The surface this antibody Fv covered was a helical one, where hydrophobic and aromatic side chains lay among charged neighbors. It belonged to the PerC transcriptional activator of Lonepinella koalarum. Every structure and binding outcome here was computed, not measured.

Target sequence: MTTKKPTSIEDKARYRHWSEIASDAEKQGDYRTAAEAWNSAMHCANLKNQEWCAGRREFCERMIKRPFRG

Starting Fv: VH: QVQLKESGPGLVAPSQSLSITCTVSGFPPPYYYVNWVRQPPEKGLEWLGMIHVYGRTYYNSALKSRLSITKDNSKSQVFLKMNSLQTDDTARYYCAMSDPVKGISYWGQGTLVTVSA VL: NIMMTQSPSSLAVSAGEKVTMSCKSSQSLYDDIVEQNLLAWYQQKPGQSPKLLIYWASNRDSGVPDRFTGSGSGTDFTLTINSVQTEDLAVYYCHQYYKLTTFGGGTKLEIK

In silico complex, binder last:
């Protein structure tokens, strides 16, 4: 039975990249960009961080559907 | 492979605007940036800004008020607009692709823009 | 913003000699997530576009000769060419990709 491989150093660099874009987009209120970036981060993440990314993406998708400022 | 090619006006009068197109061909990875970098004659490289494939933009803070970077994914093109050109904006303008592992890895050949009366 | 300072601005050596050039950043380029220094070196030969030599401070890009060695960490980085060849005539730039992007001013290498 194969187990999930450790995240490569290159995947860590991609995760840093996507998570920073996602976090910055959330701070700007750009929840569409943030949701897409969290999804991309999730594909580069270890198991713990995949759960984090999924939660942040779900939050962003909810904000897209029900924006309170507009 | 991935190739980038700049197309610009060559000569621009002072106080006018510059528009340059970068055309991306080949099979770029889904997570790339397109960067704009300029190089005045016999001088160093100056980063101007970048645009992510998702449309997020970042600019050199010293030049931000004069710059706009946009894209058209359907044509695989990225655009640089720079306003209020002066003679010290004369440079070779490059578009260049980067990723989070290696930084900037692919460079276009650059296009010379001369700002002269 | 992260400032990048290269030295010397130029130097001239004979073919076969060892060359060392410096790049310093105003803050650490070491990233705890990636566990690497986010610093690259570029070679720009006369009339050409820049070419990536080294990423993560010390990793040679594919096809880069072994005579090119990157070293250093944190804020102090060095590019070494162990036995300079005539085709190494170029300007060498360091580049940080830790936070946005900044280039150093370059080091011009001439062959006597």
């Amino acid at each position: 039975m194969t187990t999930k491989k450790p995240t490569s150093i290159e995947d860590k660099a991609r995760y840093r990249h996507w998570s920073e874009i996602a976090s910055d987009a959330e701070k700007q209120g750009d929840y569409r960009t943030a949701a897409e970036a969290w999804n991309s981060a999730m594909h580069c993440a270890n198991l713990k961080n995949q759960e984090w990314c999924a939660g942040r993406r779900e939050f962003c998708e909810r904000m897209i559907k029900r924006p309170f400022r507009g | 492979q991935v190739q980038l090619k700049e197309s610009g006006p060559g000569l621009v009068a002072p106080s006018q605007s510059l528009s340059i197109t970068c055309t991306v061909s080949g099979f770029p990875p889904p997570y790339y940036y397109v960067n704009w970098v300029r190089q005045p004659p016999e001088k160093g490289l100056e980063w101007l800004g970048m645009i992510h494939v998702y449309g997020r933009t970042y600019y050199n803070s010293a030049l931000k008020s004069r710059l706009s970077i946009t894209k058209d994914n359907s044509k695989s093109q990225v655009f640089l607009k720079m306003n209020s050109l002066q003679t010290d904006d004369t440079a070779r303008y490059y578009c260049a692709m980067s990723d989070p592992v290696k930084g900037i890895s692919y460079w276009g050949q650059g296009t010379l823009v001369t700002v002269s009366a | 913003n992260i400032m990048m300072t290269q030295s010397p601005s130029s130097l001239a050596v004979s073919a076969g000699e060892k060359v060392t050039m410096s790049c310093k950043s105003s803050q650490s380029l070491y990233d705890d997530i990636v566990e690497q220094n986010l610093l690259a070196w570029y070679q720009q030969k006369p009339g050409q576009s820049p070419k990536l030599l080294i990423y993560w401070a010390s990793n040679r890009d594919s096809g880069v000769p072994d005579r090119f060695t990157g070293s250093g960490s944190g804020t102090d980085f060095t590019l070494t060419i162990n036995s300079v060849q005539t085709e190494d005539l170029a300007v060498y730039y360091c580049h940080q990709y830790y936070k946005l992007t900044t280039f150093g001013g370059g080091t011009k290498l001439e062959i006597k």

Numbering runs sequentially along each chain, not by an antibody scheme. Binder residues carry VH or VL, and the rest are the target's.

In the starting model, VH loops gathered around H17, W18 and I21, while VL loops covered I9, E10, A13 and R16. Salt bridges joined VH R56 to D24 and VL D31 to R16. Each mutant was built on the best design so far, the template, and compared with it.

VL I33F/V34Y, in CDR-L1, was predicted to be a weaker binder than the template. Both original side chains had rested against R16, and VL V34 also against A13. The mutant could not be placed reliably on the target, perhaps because two aromatic rings crowded this spot.

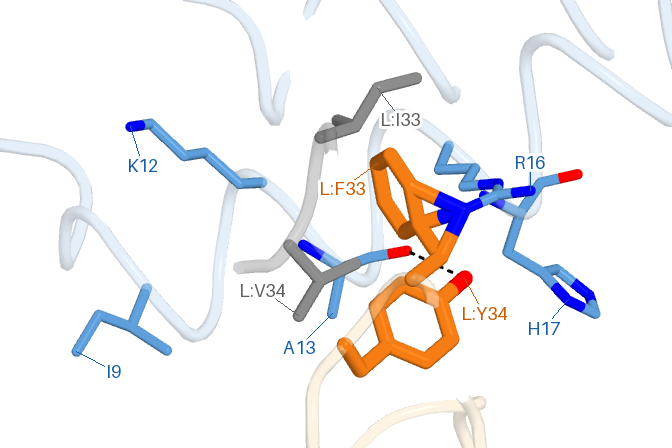
VL I33F/V34Y beside I9, K12, A13, R16 and H17, with old side chains gray, new ones orange and target residues blue. Throughout, dashed lines are the polar contacts of just the one model drawn; the text follows the consensus of the predictions, so the two can differ.

VH Y58R/P100K reduced predicted affinity. VH Y58 in CDR-H2 had only grazed D24, whereas VH P100 in CDR-H3 had nestled against A13, R14 and H17. No dependable complex emerged. A lysine near R14 might be repelled, though its effect was not isolated.

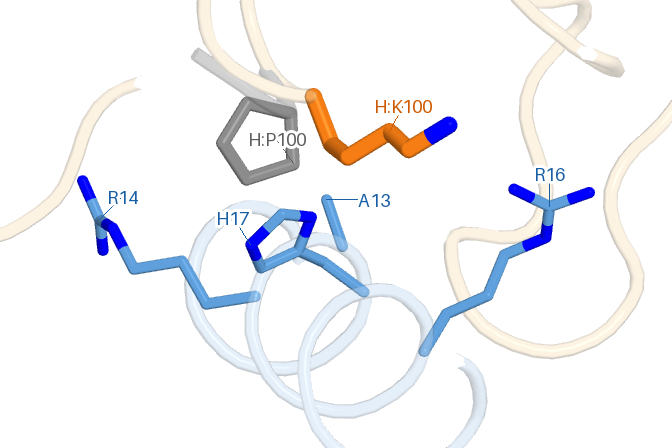
VH P100K laid onto the template's pose, near A13, R14, R16 and H17.

Swapped into the template, VH P30V/VL V34M impaired modelled binding. The CDR-H1 proline had brushed W18, and the valine had met A13 and R16. With the mutant's placement uncertain, contacts could not explain the loss.

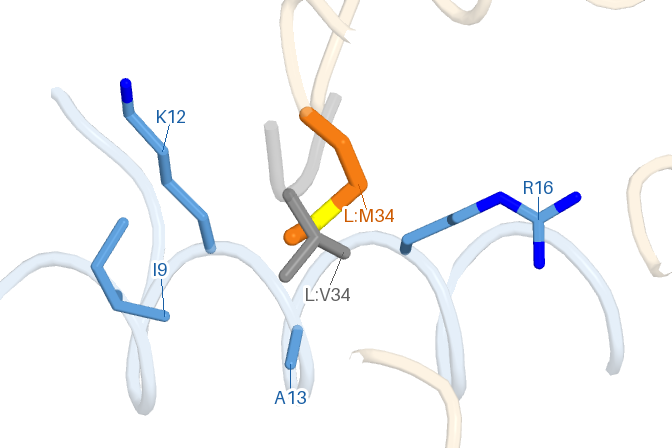
VL V34M beside I9, K12, A13 and R16.

With VH Y33W/VL I33E introduced, the Fv became a weaker binder in the prediction. The CDR-H1 tyrosine had leaned on H17 and the isoleucine on R16. Glutamate might seem a natural partner for that arginine, but there was no trustworthy pose to support the pairing.

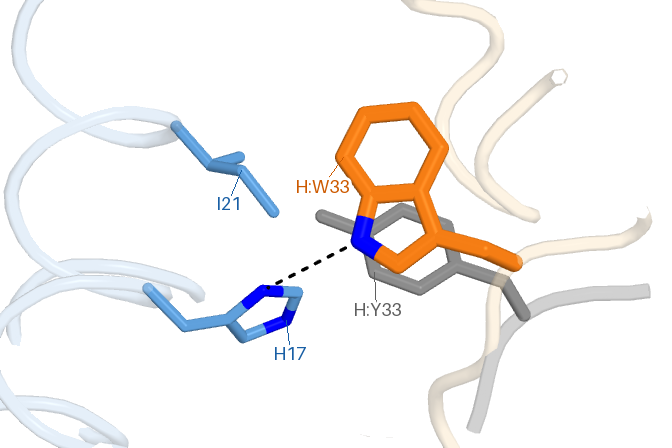
VH Y33W beside H17 and I21.

VH Y31N/VL L38M was computed to be a far weaker binder. VH Y31 in CDR-H1 had lain against R14 and W18, while VL L38 in CDR-L1 had scarcely reached R16. Losing the ring may have mattered, but the new complex was too uncertain to tell.

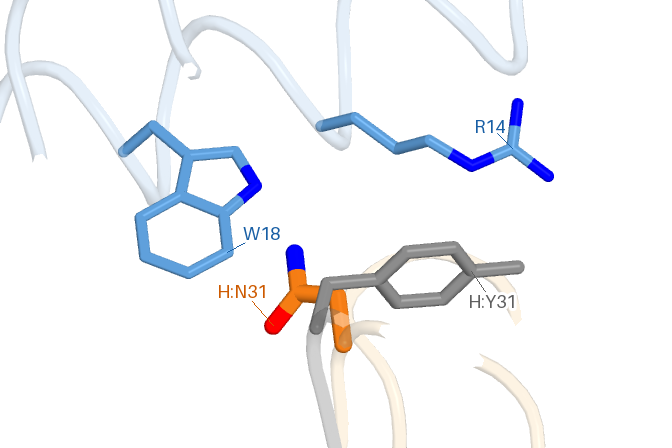
VH Y31N beside R14 and W18.

VH Y31T/VL Q36G was roughly neutral for predicted affinity, and the template stayed. Threonine touched W18 and H17 and hydrogen-bonded to the latter, while glycine gave up CDR-L1's contact with I9. Gains and losses may have cancelled, and a ring at VH 31 appeared dispensable in this pairing.

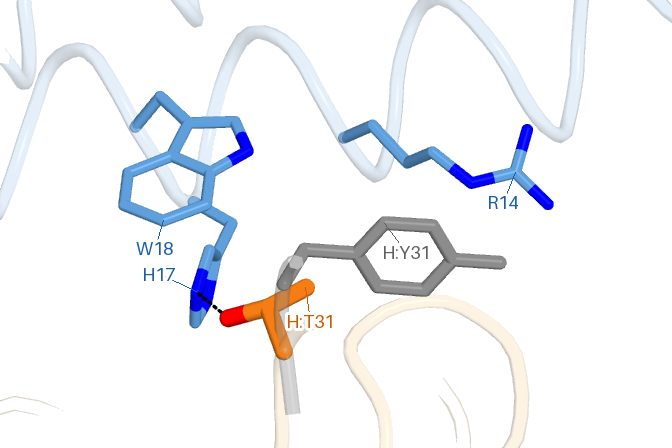
VH Y31T beside R14, H17 and W18.

Putting VH R56G/P100N into the template severely impaired predicted binding and left no credible pose. Glycine could not keep the CDR-H2 salt bridge to D24, and asparagine replaced the proline against A13, R14 and H17. Both could also have loosened their loops.

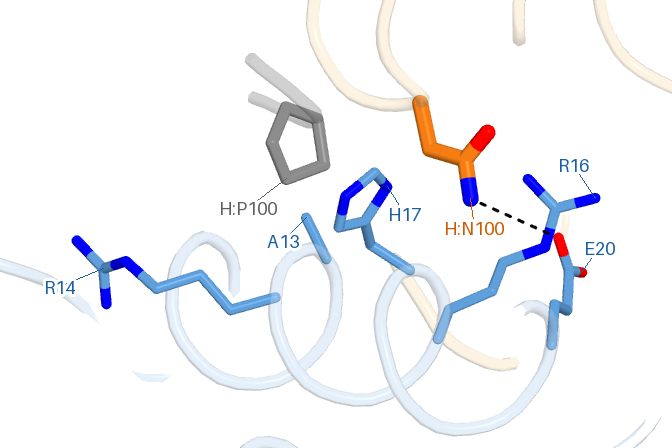
VH P100N beside A13, R14, R16, H17 and E20.

Once VH V101E/VL V34T was in place, modelled binding was about as tight as before, so the template was kept. The CDR-H3 glutamate still touched E10, now bringing like charges together. Threonine added K12 to the valine's A13 and R16 contacts, and VH R56 gained a hydrogen bond to Q28 and a salt bridge to D30, possibly offsetting the repulsion.

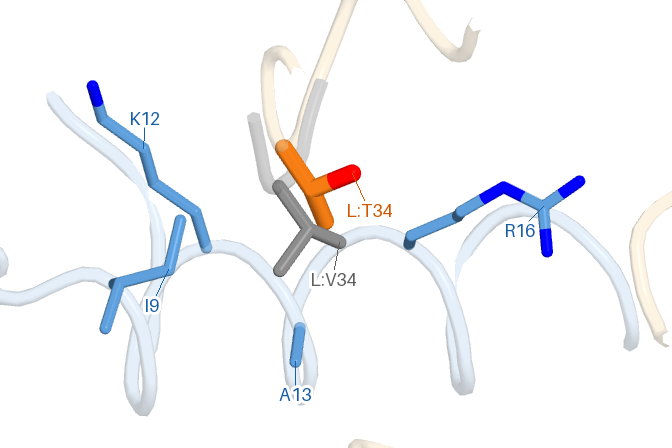
VL V34T beside I9, K12, A13 and R16.

VH Y54R/VL V34W was predicted to bind far more weakly. It removed a CDR-H2 ring from W18 and put the bulkiest side chain where valine had met A13 and R16. Lost packing and crowding were both plausible, but no reliable structure distinguished them.

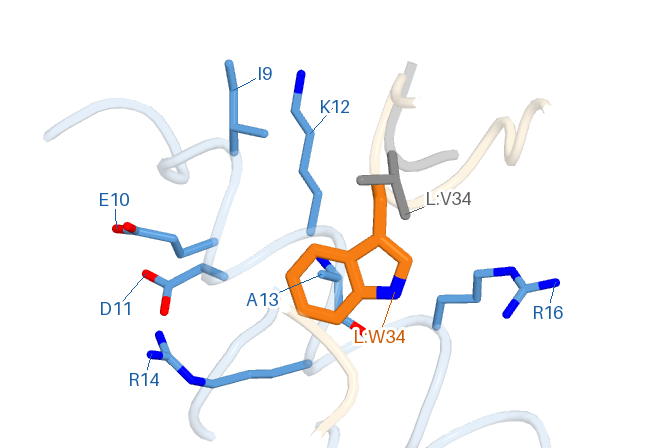
VL V34W laid onto the template's pose, near I9 through R14 and R16.

VH H52Y/Y54S, in CDR-H2, lowered computed affinity. The histidine had hydrogen-bonded to H17 and touched W18 and I21, with the tyrosine also against W18. The mutant's binding mode was unresolved, though a larger ring at VH 52 and a small serine at VH 54 might not preserve that fit.

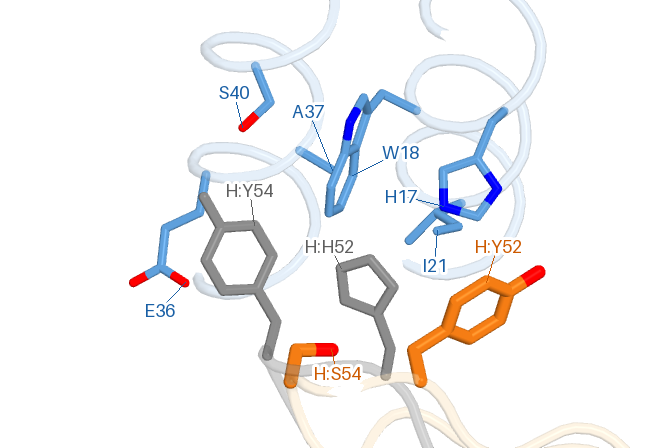
VH H52Y/Y54S beside H17, W18, I21, E36, A37 and S40.

Swapped in, VH V53F/VL Q36M greatly boosted predicted binding, and this mutant became the template. Methionine kept glutamine's contact with I9, plausibly suiting that hydrophobic residue better. VH 53 in CDR-H2 made no lasting target contact before or after, yet CDR-H1 shifted: VH Y31 left R14 and W18, VH P30 settled on W18, and VH Y32 engaged H17 and W18. Phenylalanine may have acted indirectly, but neither mutation was tested alone.

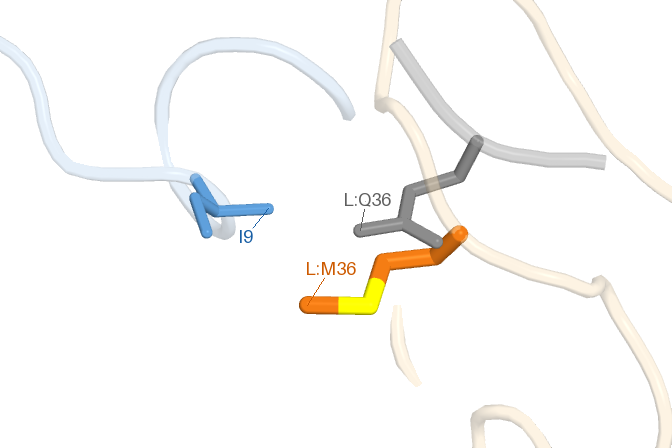
VL Q36M beside I9.

With VH Y54H/VL T101H, the new template became a weaker binder in the model. VH Y54 had by now been touching W18, T33 and E36 and hydrogen-bonding to E36. Histidine kept only W18, and VH P30 and VH Y32 lost their hold. VL 101 in CDR-L3 had no consistent contact either way.

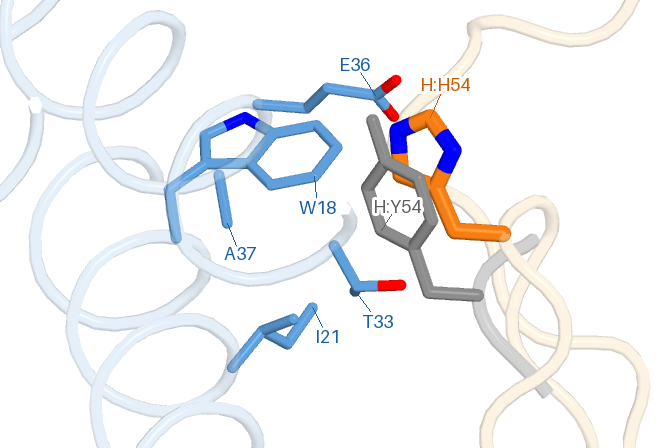
VH Y54H beside W18, I21, T33, E36 and A37.

VH Y33K/Y54H was a far weaker predicted binder. Lysine still reached H17, as the tyrosine had, but offered it no aromatic face. Histidine again lost T33 and E36, and VH Y32 came off H17 and W18.

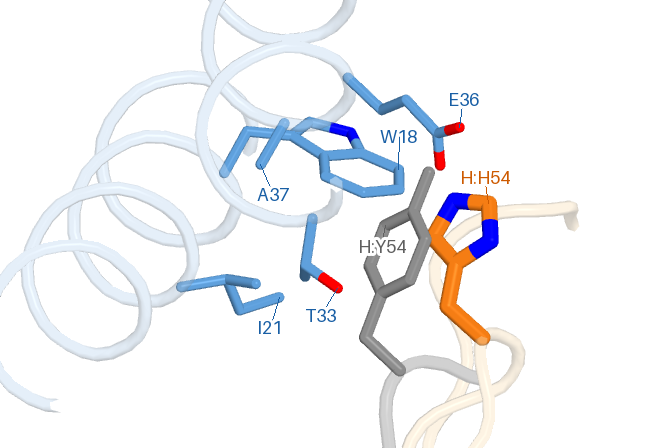
VH Y54H, from VH Y33K/Y54H, near W18, T33 and E36.

VH P29L/Y54H sharply reduced modelled affinity. Neither residue at VH 29 held onto the target, but the proline may have braced CDR-H1. VH P30 and VH Y32 disengaged, and the histidine retained only W18.

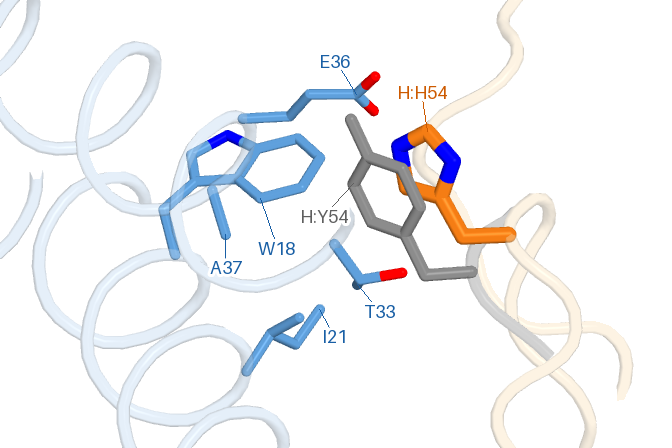
VH Y54H, from VH P29L/Y54H, near W18, T33 and E36.

Introducing VH P30R/Y54H badly impaired computed binding. Arginine merely skimmed W18 and S40 where proline had sat against W18, and VH Y32 again let go. Here histidine kept W18, T33 and E36 but lacked the hydrogen bond, suggesting that tyrosine's reach and hydroxyl mattered.

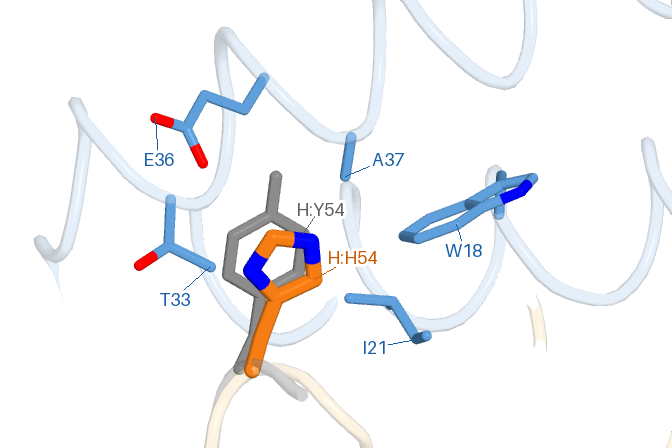
VH Y54H, from VH P30R/Y54H, near W18, T33 and E36.

Carrying VH P100I/VL V34L, the Fv was predicted to become a much weaker binder. Isoleucine kept proline's partners A13, R14 and H17, and leucine extended valine's A13 contact to K12 and R16. However, VH P30 and VH Y32 lost their packing, so the cost may have arisen away from the mutated sites.

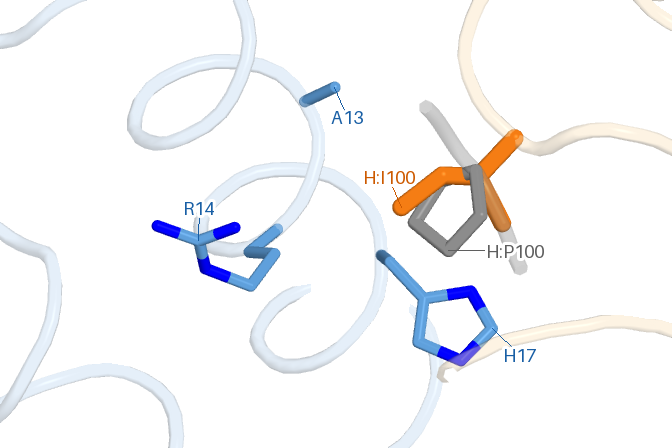
VH P100I beside A13, R14 and H17.

VH P28S/VL V34L was predicted to be a stronger binder and became the template. VH 28 in CDR-H1 had no stable contact as either residue. Leucine added K12 to A13, while VL I33 slipped off R16. The extra reach may have helped, although serine's share was unknown. Leucine's presence in both mutants pointed to VH P100I as the likelier cause of the preceding loss.

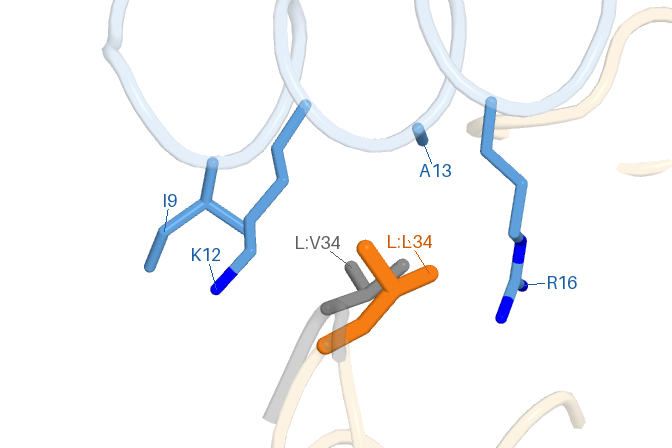
VL V34L beside I9, K12, A13 and R16.

The best design overall carried VH P28S/V53F and VL V34L/Q36M. Its interface was confidently modelled, and its predicted binding was far better than the starting Fv's.

Final Fv: VH: QVQLKESGPGLVAPSQSLSITCTVSGFSPPYYYVNWVRQPPEKGLEWLGMIHFYGRTYYNSALKSRLSITKDNSKSQVFLKMNSLQTDDTARYYCAMSDPVKGISYWGQGTLVTVSA VL: NIMMTQSPSSLAVSAGEKVTMSCKSSQSLYDDILEMNLLAWYQQKPGQSPKLLIYWASNRDSGVPDRFTGSGSGTDFTLTINSVQTEDLAVYYCHQYYKLTTFGGGTKLEIK

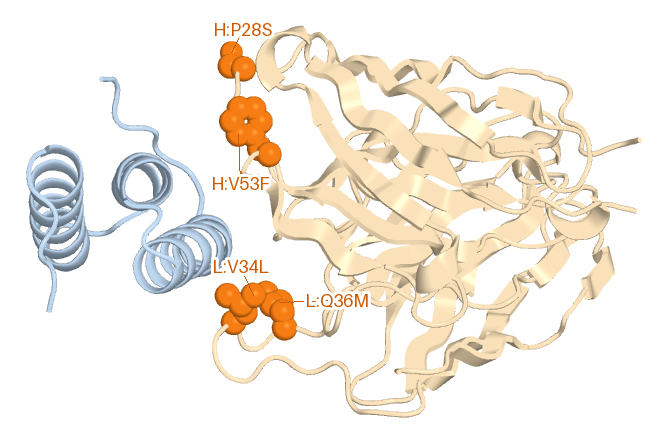
The final complex, with the target pale blue, the binder pale orange and side chains that differ from the start as orange spheres.

For this target, the predictions favored rings around H17 and W18: VH P30, VH Y32, VH Y33, a VH H52 that hydrogen-bonded to H17, and a VH Y54 that also bonded to E36. They favored proline at VH 100 against A13, R14 and H17, with VH V101 and VL W56 covering E10. The best model retained the salt bridges from VH R56 to D24 and VL D31 to R16. It also placed medium-sized hydrophobic side chains at VL 34, against K12 and A13, and at VL 36, against I9, though these shared credit with VH S28 and VH F53, respectively.

The predictions disfavored mutants with aromatics at VL 34, replacements for VH Y54 or VH P100, or changes that pulled VH Y32 off H17 and W18. Because the mutations came in pairs, these recurring patterns carried more weight than any single substitution.